Side-chain preferences of a minibinder for ribosome maturation factor RimM

The surface of ribosome maturation factor RimM covered by this binder ran from aromatic loop residues, across exposed strands, to a largely hydrophobic helical patch, with acidic side chains scattered along the way. The 63-residue minibinder met it with an extended N-terminal loop and two helices. All structures and binding changes described here were computed, not observed in experiments.

Target sequence: MRKEDCFYLGKIAKKFSFKGEVLVYLDTDEPEMYEDLESVFVEVNKNLVPFFIENSNLHKADFLRVRFEDVDNEEEADAIMNCEVYLPLKMLPKLTGNKFYFHEVIGFEIEDKRVGVFGKIVSINDTTAQPLFEVLNGEVEMLIPMIDHFIVKIDRENKKVVMDLPEGLVEMYL

Starting binder: PRDEFGPPGSNGRPQLTPRESVKVIIEYLRDQVERYKDRDPALAARYRKFYDRYRAYLAYLNQ

The predicted pose of the binder on its target:
């Protein structure tokens, strides 16, 4: 499994028992969605290795108590401690309407209702309180605010984000 | 997963007005200019261009 086809779920945070059980930190706002996983990928020596789950239970708010197949003692649990845990992108719930995953819209065209198609989304900058689409049209780089009120439609069939941006914002780049 | 966007407040982020959003972007761009002005002047100049544009746009919004 290639890492680019997966999303980060969390990491193996600590041992739970001398019989090899571990606590997996879940880096998600909805940890209950992952309570019944059959397997996960664990990054071991920069490779994603499948680990099959014999049983698991939600443990406190953000941890999953897991018994992996073939992890039966503390030494075997130690071998995977602090390893990152991944799932295939296909296991993400499909979002509809104007909800979207950041990775979903990379490469989409971006259109303004006034200006028309004005570029392609090449990245999302999420380092501030105001997320930004990073947009490219030829050599022209643009920063476009990701404001819910201005998003008209995520057109997944045509791979297009349709915006109704305030007058002047896109025009300042053109 | 934390890398999603949705209805106002859905990602734990505050919903900003358009004017507030422009101000946050300006502050970010100012910080990037200062961060790179001595270390990577070409990159700082790119951020300066965005900064100048957003400053002009804020002035336009304030008319």

Each round made two swaps in the binder and was compared with the best design so far. Swaps were carried forward only where stated.

1. Aspartate was put in place of both Arg46, which formed a salt bridge with target Glu141, and Tyr54, which hydrogen-bonded to the backbone of target Leu143 and touched Met172. The predicted outcome for binding was a steep decline. No reliable pose emerged, but lost aromatic packing and repulsion from Glu141 were plausible causes.

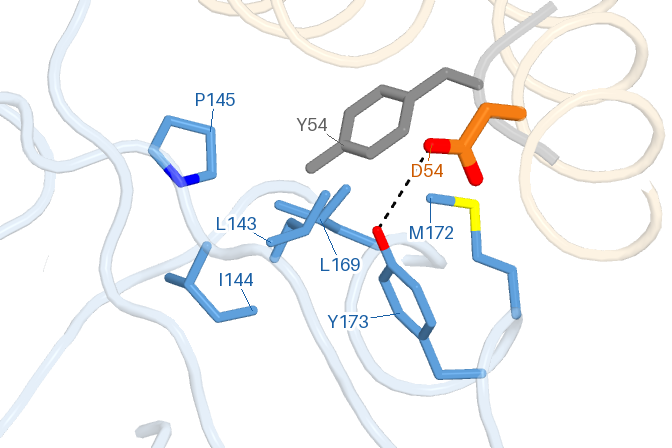
Aspartate in place of Tyr54 is shown near target Leu143 and Met172, with the old side chain gray, the new one orange and target residues blue. The close-ups each come from a single predicted structure, whose polar contacts are dashed; the discussion ignores those that don't recur across predictions.

2. Asparagine went in place of Gln15, which grazed target Ile147 and Asp148, and glutamate in place of Leu16, which rested on target Ala129. Engagement was predicted to be preserved. Asn15 made no lasting contact and Glu16 only brushed target Gln130, suggesting that these positions contributed little.

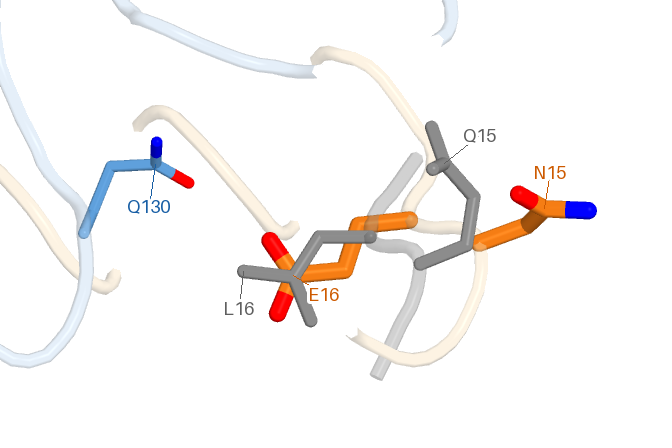
Asparagine in place of Gln15 and glutamate in place of Leu16 appear with target Gln130, the old binder overlaid on the new pose.

3. Glutamate took the place of Arg2, which paired with target Asp27 and Asp29, and leucine that of Phe5, which lay against target Phe100, Met146, Asp148 and Ile151. The pair was predicted to leave affinity about the same. Glu2 hydrogen-bonded to target Thr28, and Leu5 met target Tyr101. Binder Glu4 and Gly6 took over the loop's backbone hydrogen bonds, so a shift in register may have compensated.

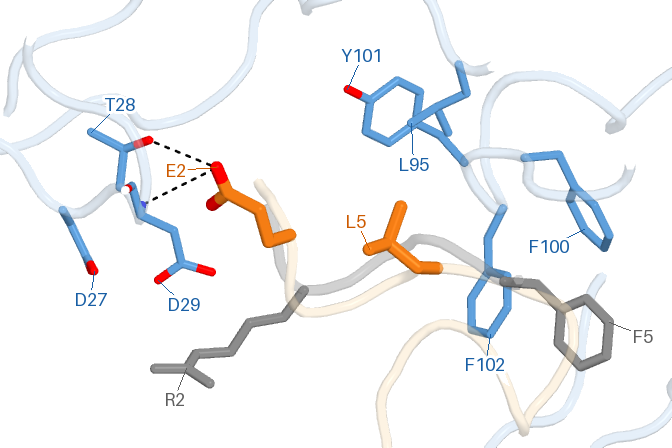
Glutamate in place of Arg2 and leucine in place of Phe5 are shown with target Thr28, Asp29 and Tyr101.

4. Glutamate was put in place of both Asp3, whose backbone bonded to that of target Phe102, and Arg46, the partner of target Glu141. With these swaps, recognition was expected to deteriorate. The pose was uncertain, though an acid facing Glu141 would probably be repelled.

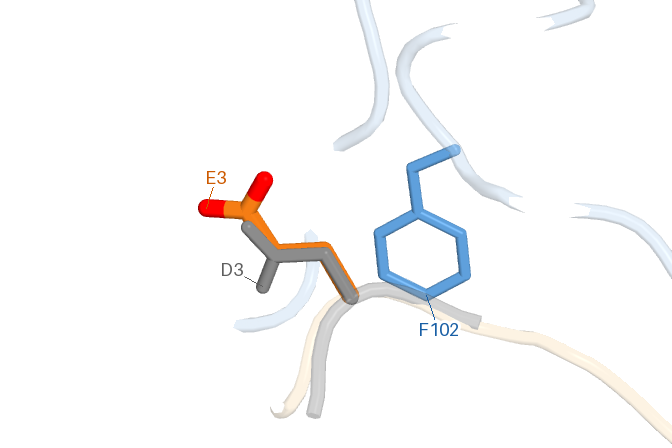
Glutamate in place of Asp3 is shown beside target Phe102.

5. Lysine went in place of Arg13, which paired with target Asp126, and tyrosine in place of Ser21, which hydrogen-bonded to target Gln130. The computed result was a decline in binding. Without a dependable structure, the loss could not be traced to either swap.

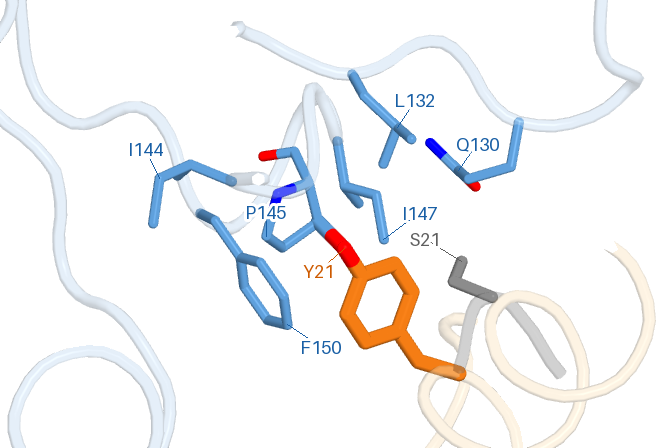
Tyrosine in place of Ser21 appears with target Gln130, Pro145 and Ile147.

6. The binder took tryptophan in place of Asp3, which touched target Phe102, and histidine in place of Gly6, which skimmed target Asn98, Lys99 and Asp148. Its modelled engagement held steady. Trp3 reached a patch including target Leu95 and Tyr101, and His6 met Asn98. Binder Phe5 lost its backbone bond to target Phe100, perhaps offsetting these gains.

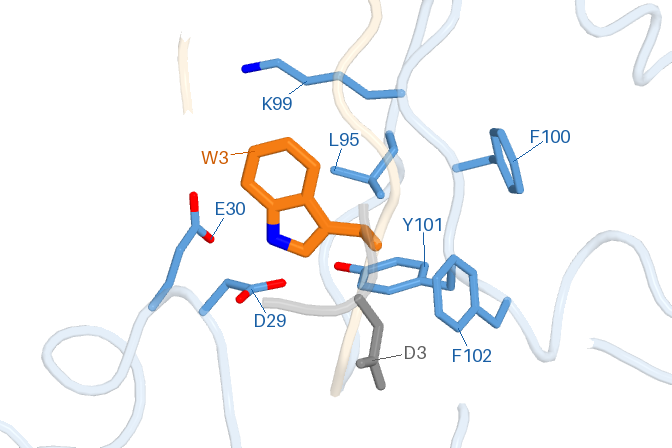
Tryptophan in place of Asp3 appears with target Asp29, Leu95 and Tyr101, the old binder overlaid on the new pose.

7. Methionine went in place of Glu4, which leaned on target Tyr101, and tryptophan in place of Ser21, which contacted target Gln130 and Ile147. These swaps were predicted to preserve affinity. Met4 settled against target Phe100 and Met146, and Trp21 extended to target Phe150 and Pro166. Binder Asp3 lost its hold on target Phe102, so new contacts may merely have replaced old ones.

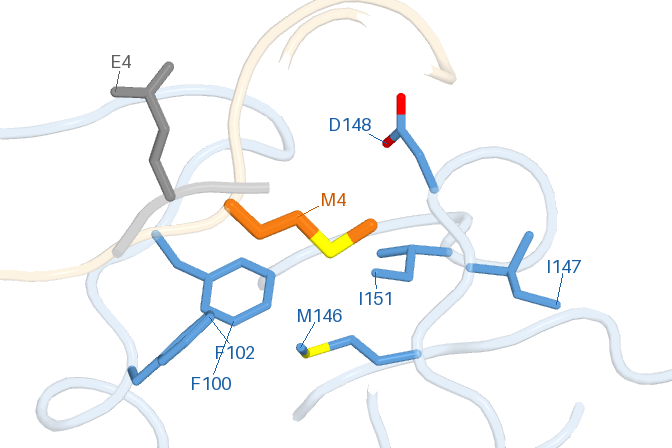
Methionine in place of Glu4 appears with target Phe100, Met146 and Ile151, the old binder overlaid on the new pose.

8. Glutamate was put in place of Val24, which touched target Gln130, and glutamine in place of Arg46, which paired with target Glu141. Recognition was expected to worsen. No trustworthy pose was obtained, but neutral glutamine cannot form a salt bridge, which may explain part of the loss.

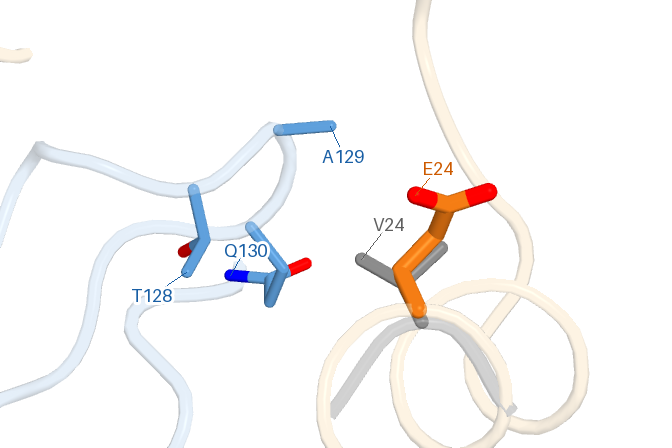
Glutamate in place of Val24 is shown with target Thr128, Ala129 and Gln130.

9. Serine went in place of Tyr28, which hydrogen-bonded to target Asn125 and lay on Thr128, and histidine in place of Tyr54, which bonded to the backbone of target Leu143. The predicted outcome was a large drop in binding. The pose was unresolved; the shorter side chains may have fallen short of the tyrosines' partners.

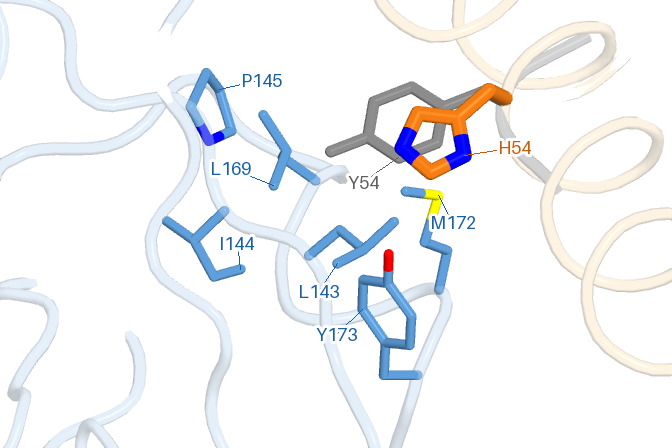
Histidine in place of Tyr54 appears near target Leu143 and Met172, the variant overlaid on the earlier pose.

10. The binder took histidine in place of both Pro1, which touched target Phe7 and Leu92, and Tyr57, which bonded to the backbone of target Glu167 and covered Gly168, Leu169 and Met172. Engagement was predicted to be severely impaired. No reliable pose resulted, and although losing the tyrosine's contacts was a plausible cause, neither swap was tested alone.

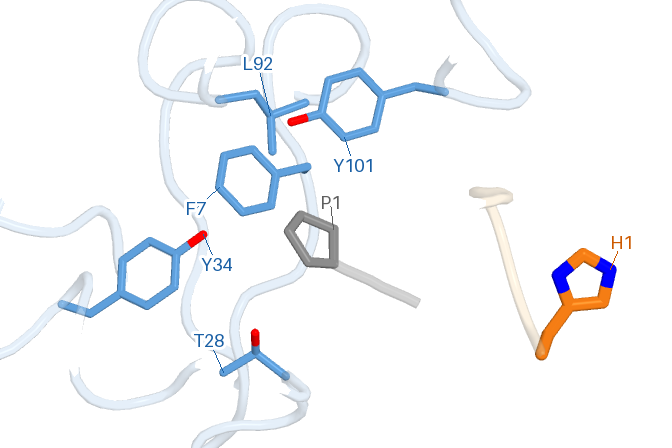
Histidine in place of Pro1 appears near target Phe7 and Leu92, the variant overlaid on the earlier pose.

11. Lysine went in place of Arg46, the partner of target Glu141, and histidine in place of Phe50, which lay against target Glu141, Met142, Leu143 and Tyr173. The pair was predicted to enhance affinity greatly and was carried forward. Lys46 kept the salt bridge, while His50 retained the ring's contacts and added a hydrogen bond to Tyr173. That bond may have helped, although the two effects were not separated.

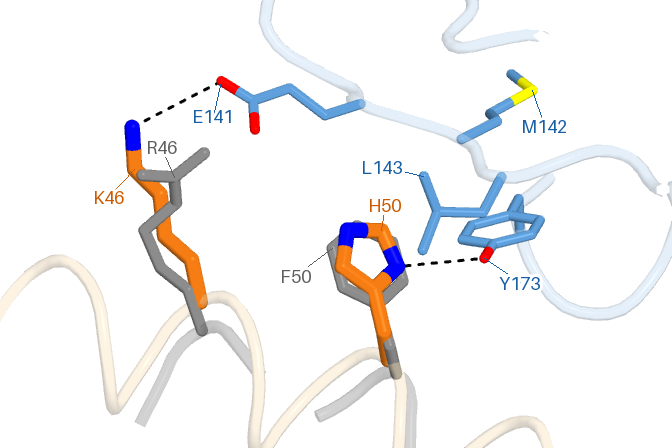
Lysine in place of Arg46 and histidine in place of Phe50 are shown with target Glu141 and Tyr173.

12. Asparagine was put in place of Gly6, with its glancing loop contacts, and valine in place of Tyr54, which engaged target Leu143 and Met172. Recognition was expected to deteriorate sharply. Asn6 only grazed target Lys99, and Val54 still touched Met172 but could not bond to the Leu143 backbone, a likely source of the loss.

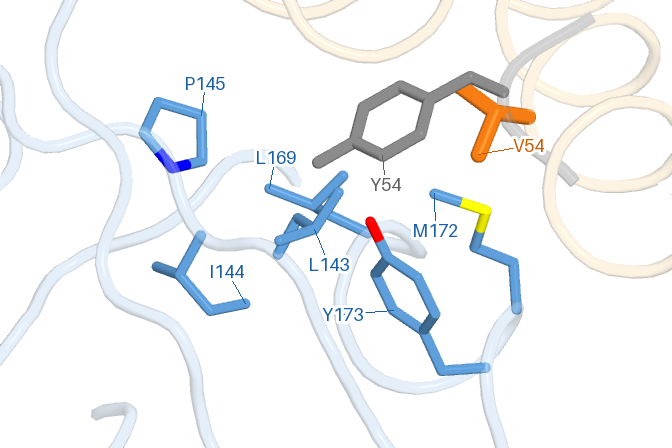
Valine in place of Tyr54 is shown with target Leu143 and Met172.

13. Glutamate went in place of Gly6, which skirted target Lys99, and methionine in place of Val24, which rested on target Gln130. The computed outcome was weaker binding. Glu6 contacted Lys99 and Met24 moved to target Ala129. A salt bridge between binder Glu4 and Lys99, present in the best design so far, disappeared and may have been missed.

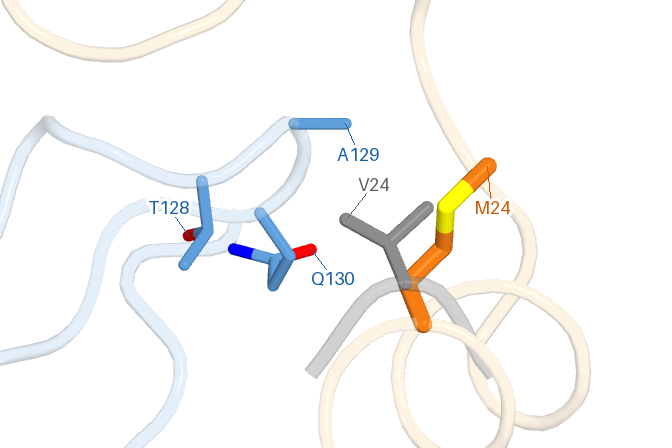
Methionine in place of Val24 appears with target Ala129 and Gln130.

14. The binder took threonine in place of Asp3, backbone-bonded to target Phe102, and arginine in place of Ser21, hydrogen-bonded to target Gln130. Its modelled engagement was impaired. Thr3 touched target Tyr101 and Arg21 lay along target Gln130 and Ile147, but both hydrogen bonds were gone, possibly without enough new packing to compensate.

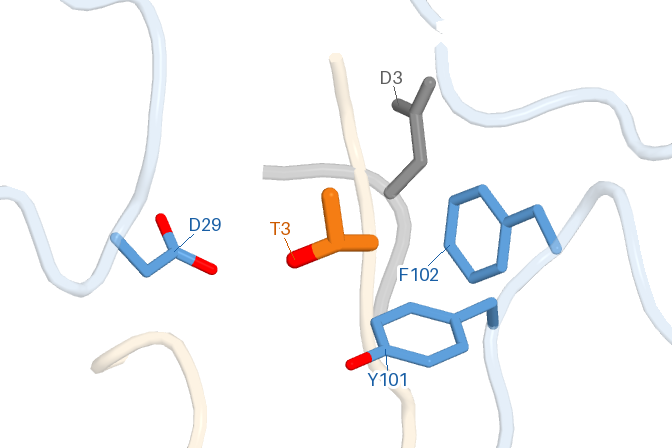
Threonine in place of Asp3 is shown with target Tyr101 and Phe102.

15. Arginine went in place of Lys46, which paired with target Glu141, and leucine in place of Arg53, which touched target Tyr173. The swaps were predicted to enhance affinity, and both were kept. Arg46 maintained the salt bridge, Leu53 covered target Met172 and Tyr173, and binder Tyr54 also reached Tyr173. Leucine probably suited this hydrophobic patch better than a charged side chain.

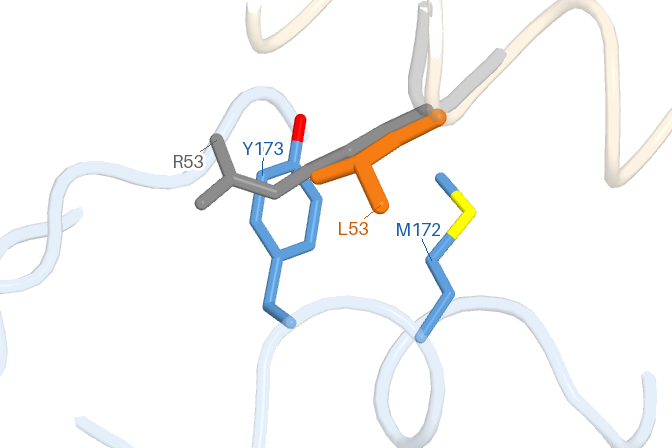
Leucine in place of Arg53 appears beside target Met172 and Tyr173.

16. Isoleucine was put in place of Pro14, which had no persistent target contact, and leucine in place of Pro18, which touched target Phe150. Recognition was expected to improve, and both swaps were retained. Ile14 likewise made no lasting contact, whereas Leu18 spanned target Phe150 and Pro166, and binder Tyr54 gained target Leu169. Broader hydrophobic contact was a plausible reason, though removing either proline could also have affected the backbone.

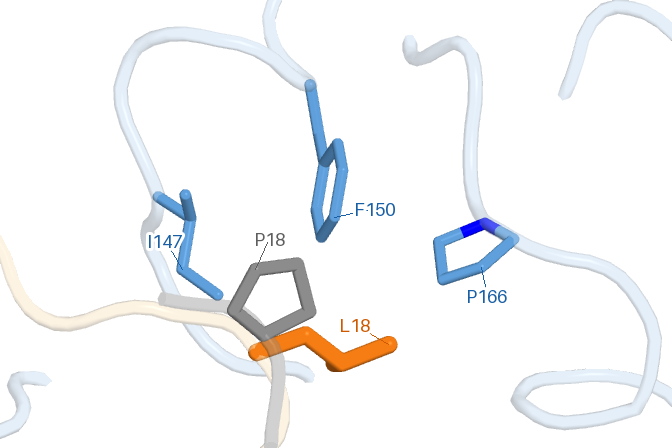
Leucine in place of Pro18 is shown with target Phe150 and Pro166.

The best design overall differed from the start by Ile14, Leu18, His50 and Leu53, and was predicted to bind far better, with a confidently modelled interface.

Final binder: PRDEFGPPGSNGRIQLTLRESVKVIIEYLRDQVERYKDRDPALAARYRKHYDLYRAYLAYLNQ

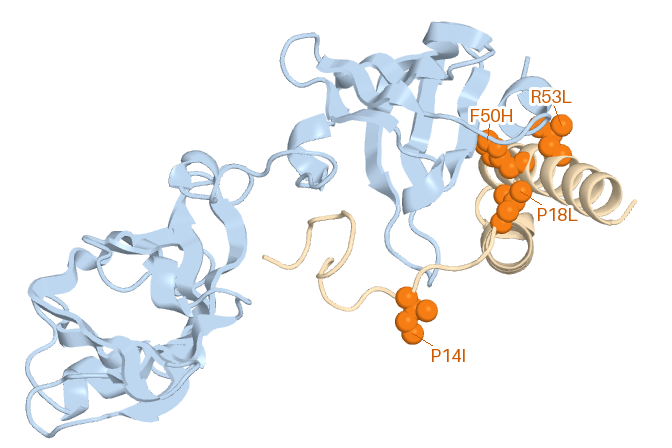
The whole final complex is shown with the target pale blue, the binder pale orange and side chains that differ from the start as orange spheres.

The predictions favored an interface carried largely by the binder's second helix: arginine or lysine at 46 facing target Glu141, histidine at 50 bonding to target Tyr173, leucine at 53 over target Met172, and tyrosines at 54 and 57 reaching the target backbone. On the first helix they favored leucine at 18, with Ser21, Val24 and Tyr28 retained, while the N-terminal loop tolerated several swaps, apparently by rearranging. Because swaps came in pairs, each preference remained an inference. The changes most consistently disfavored were removing the positive charge at binder position 46 and putting a shorter side chain in place of Tyr54.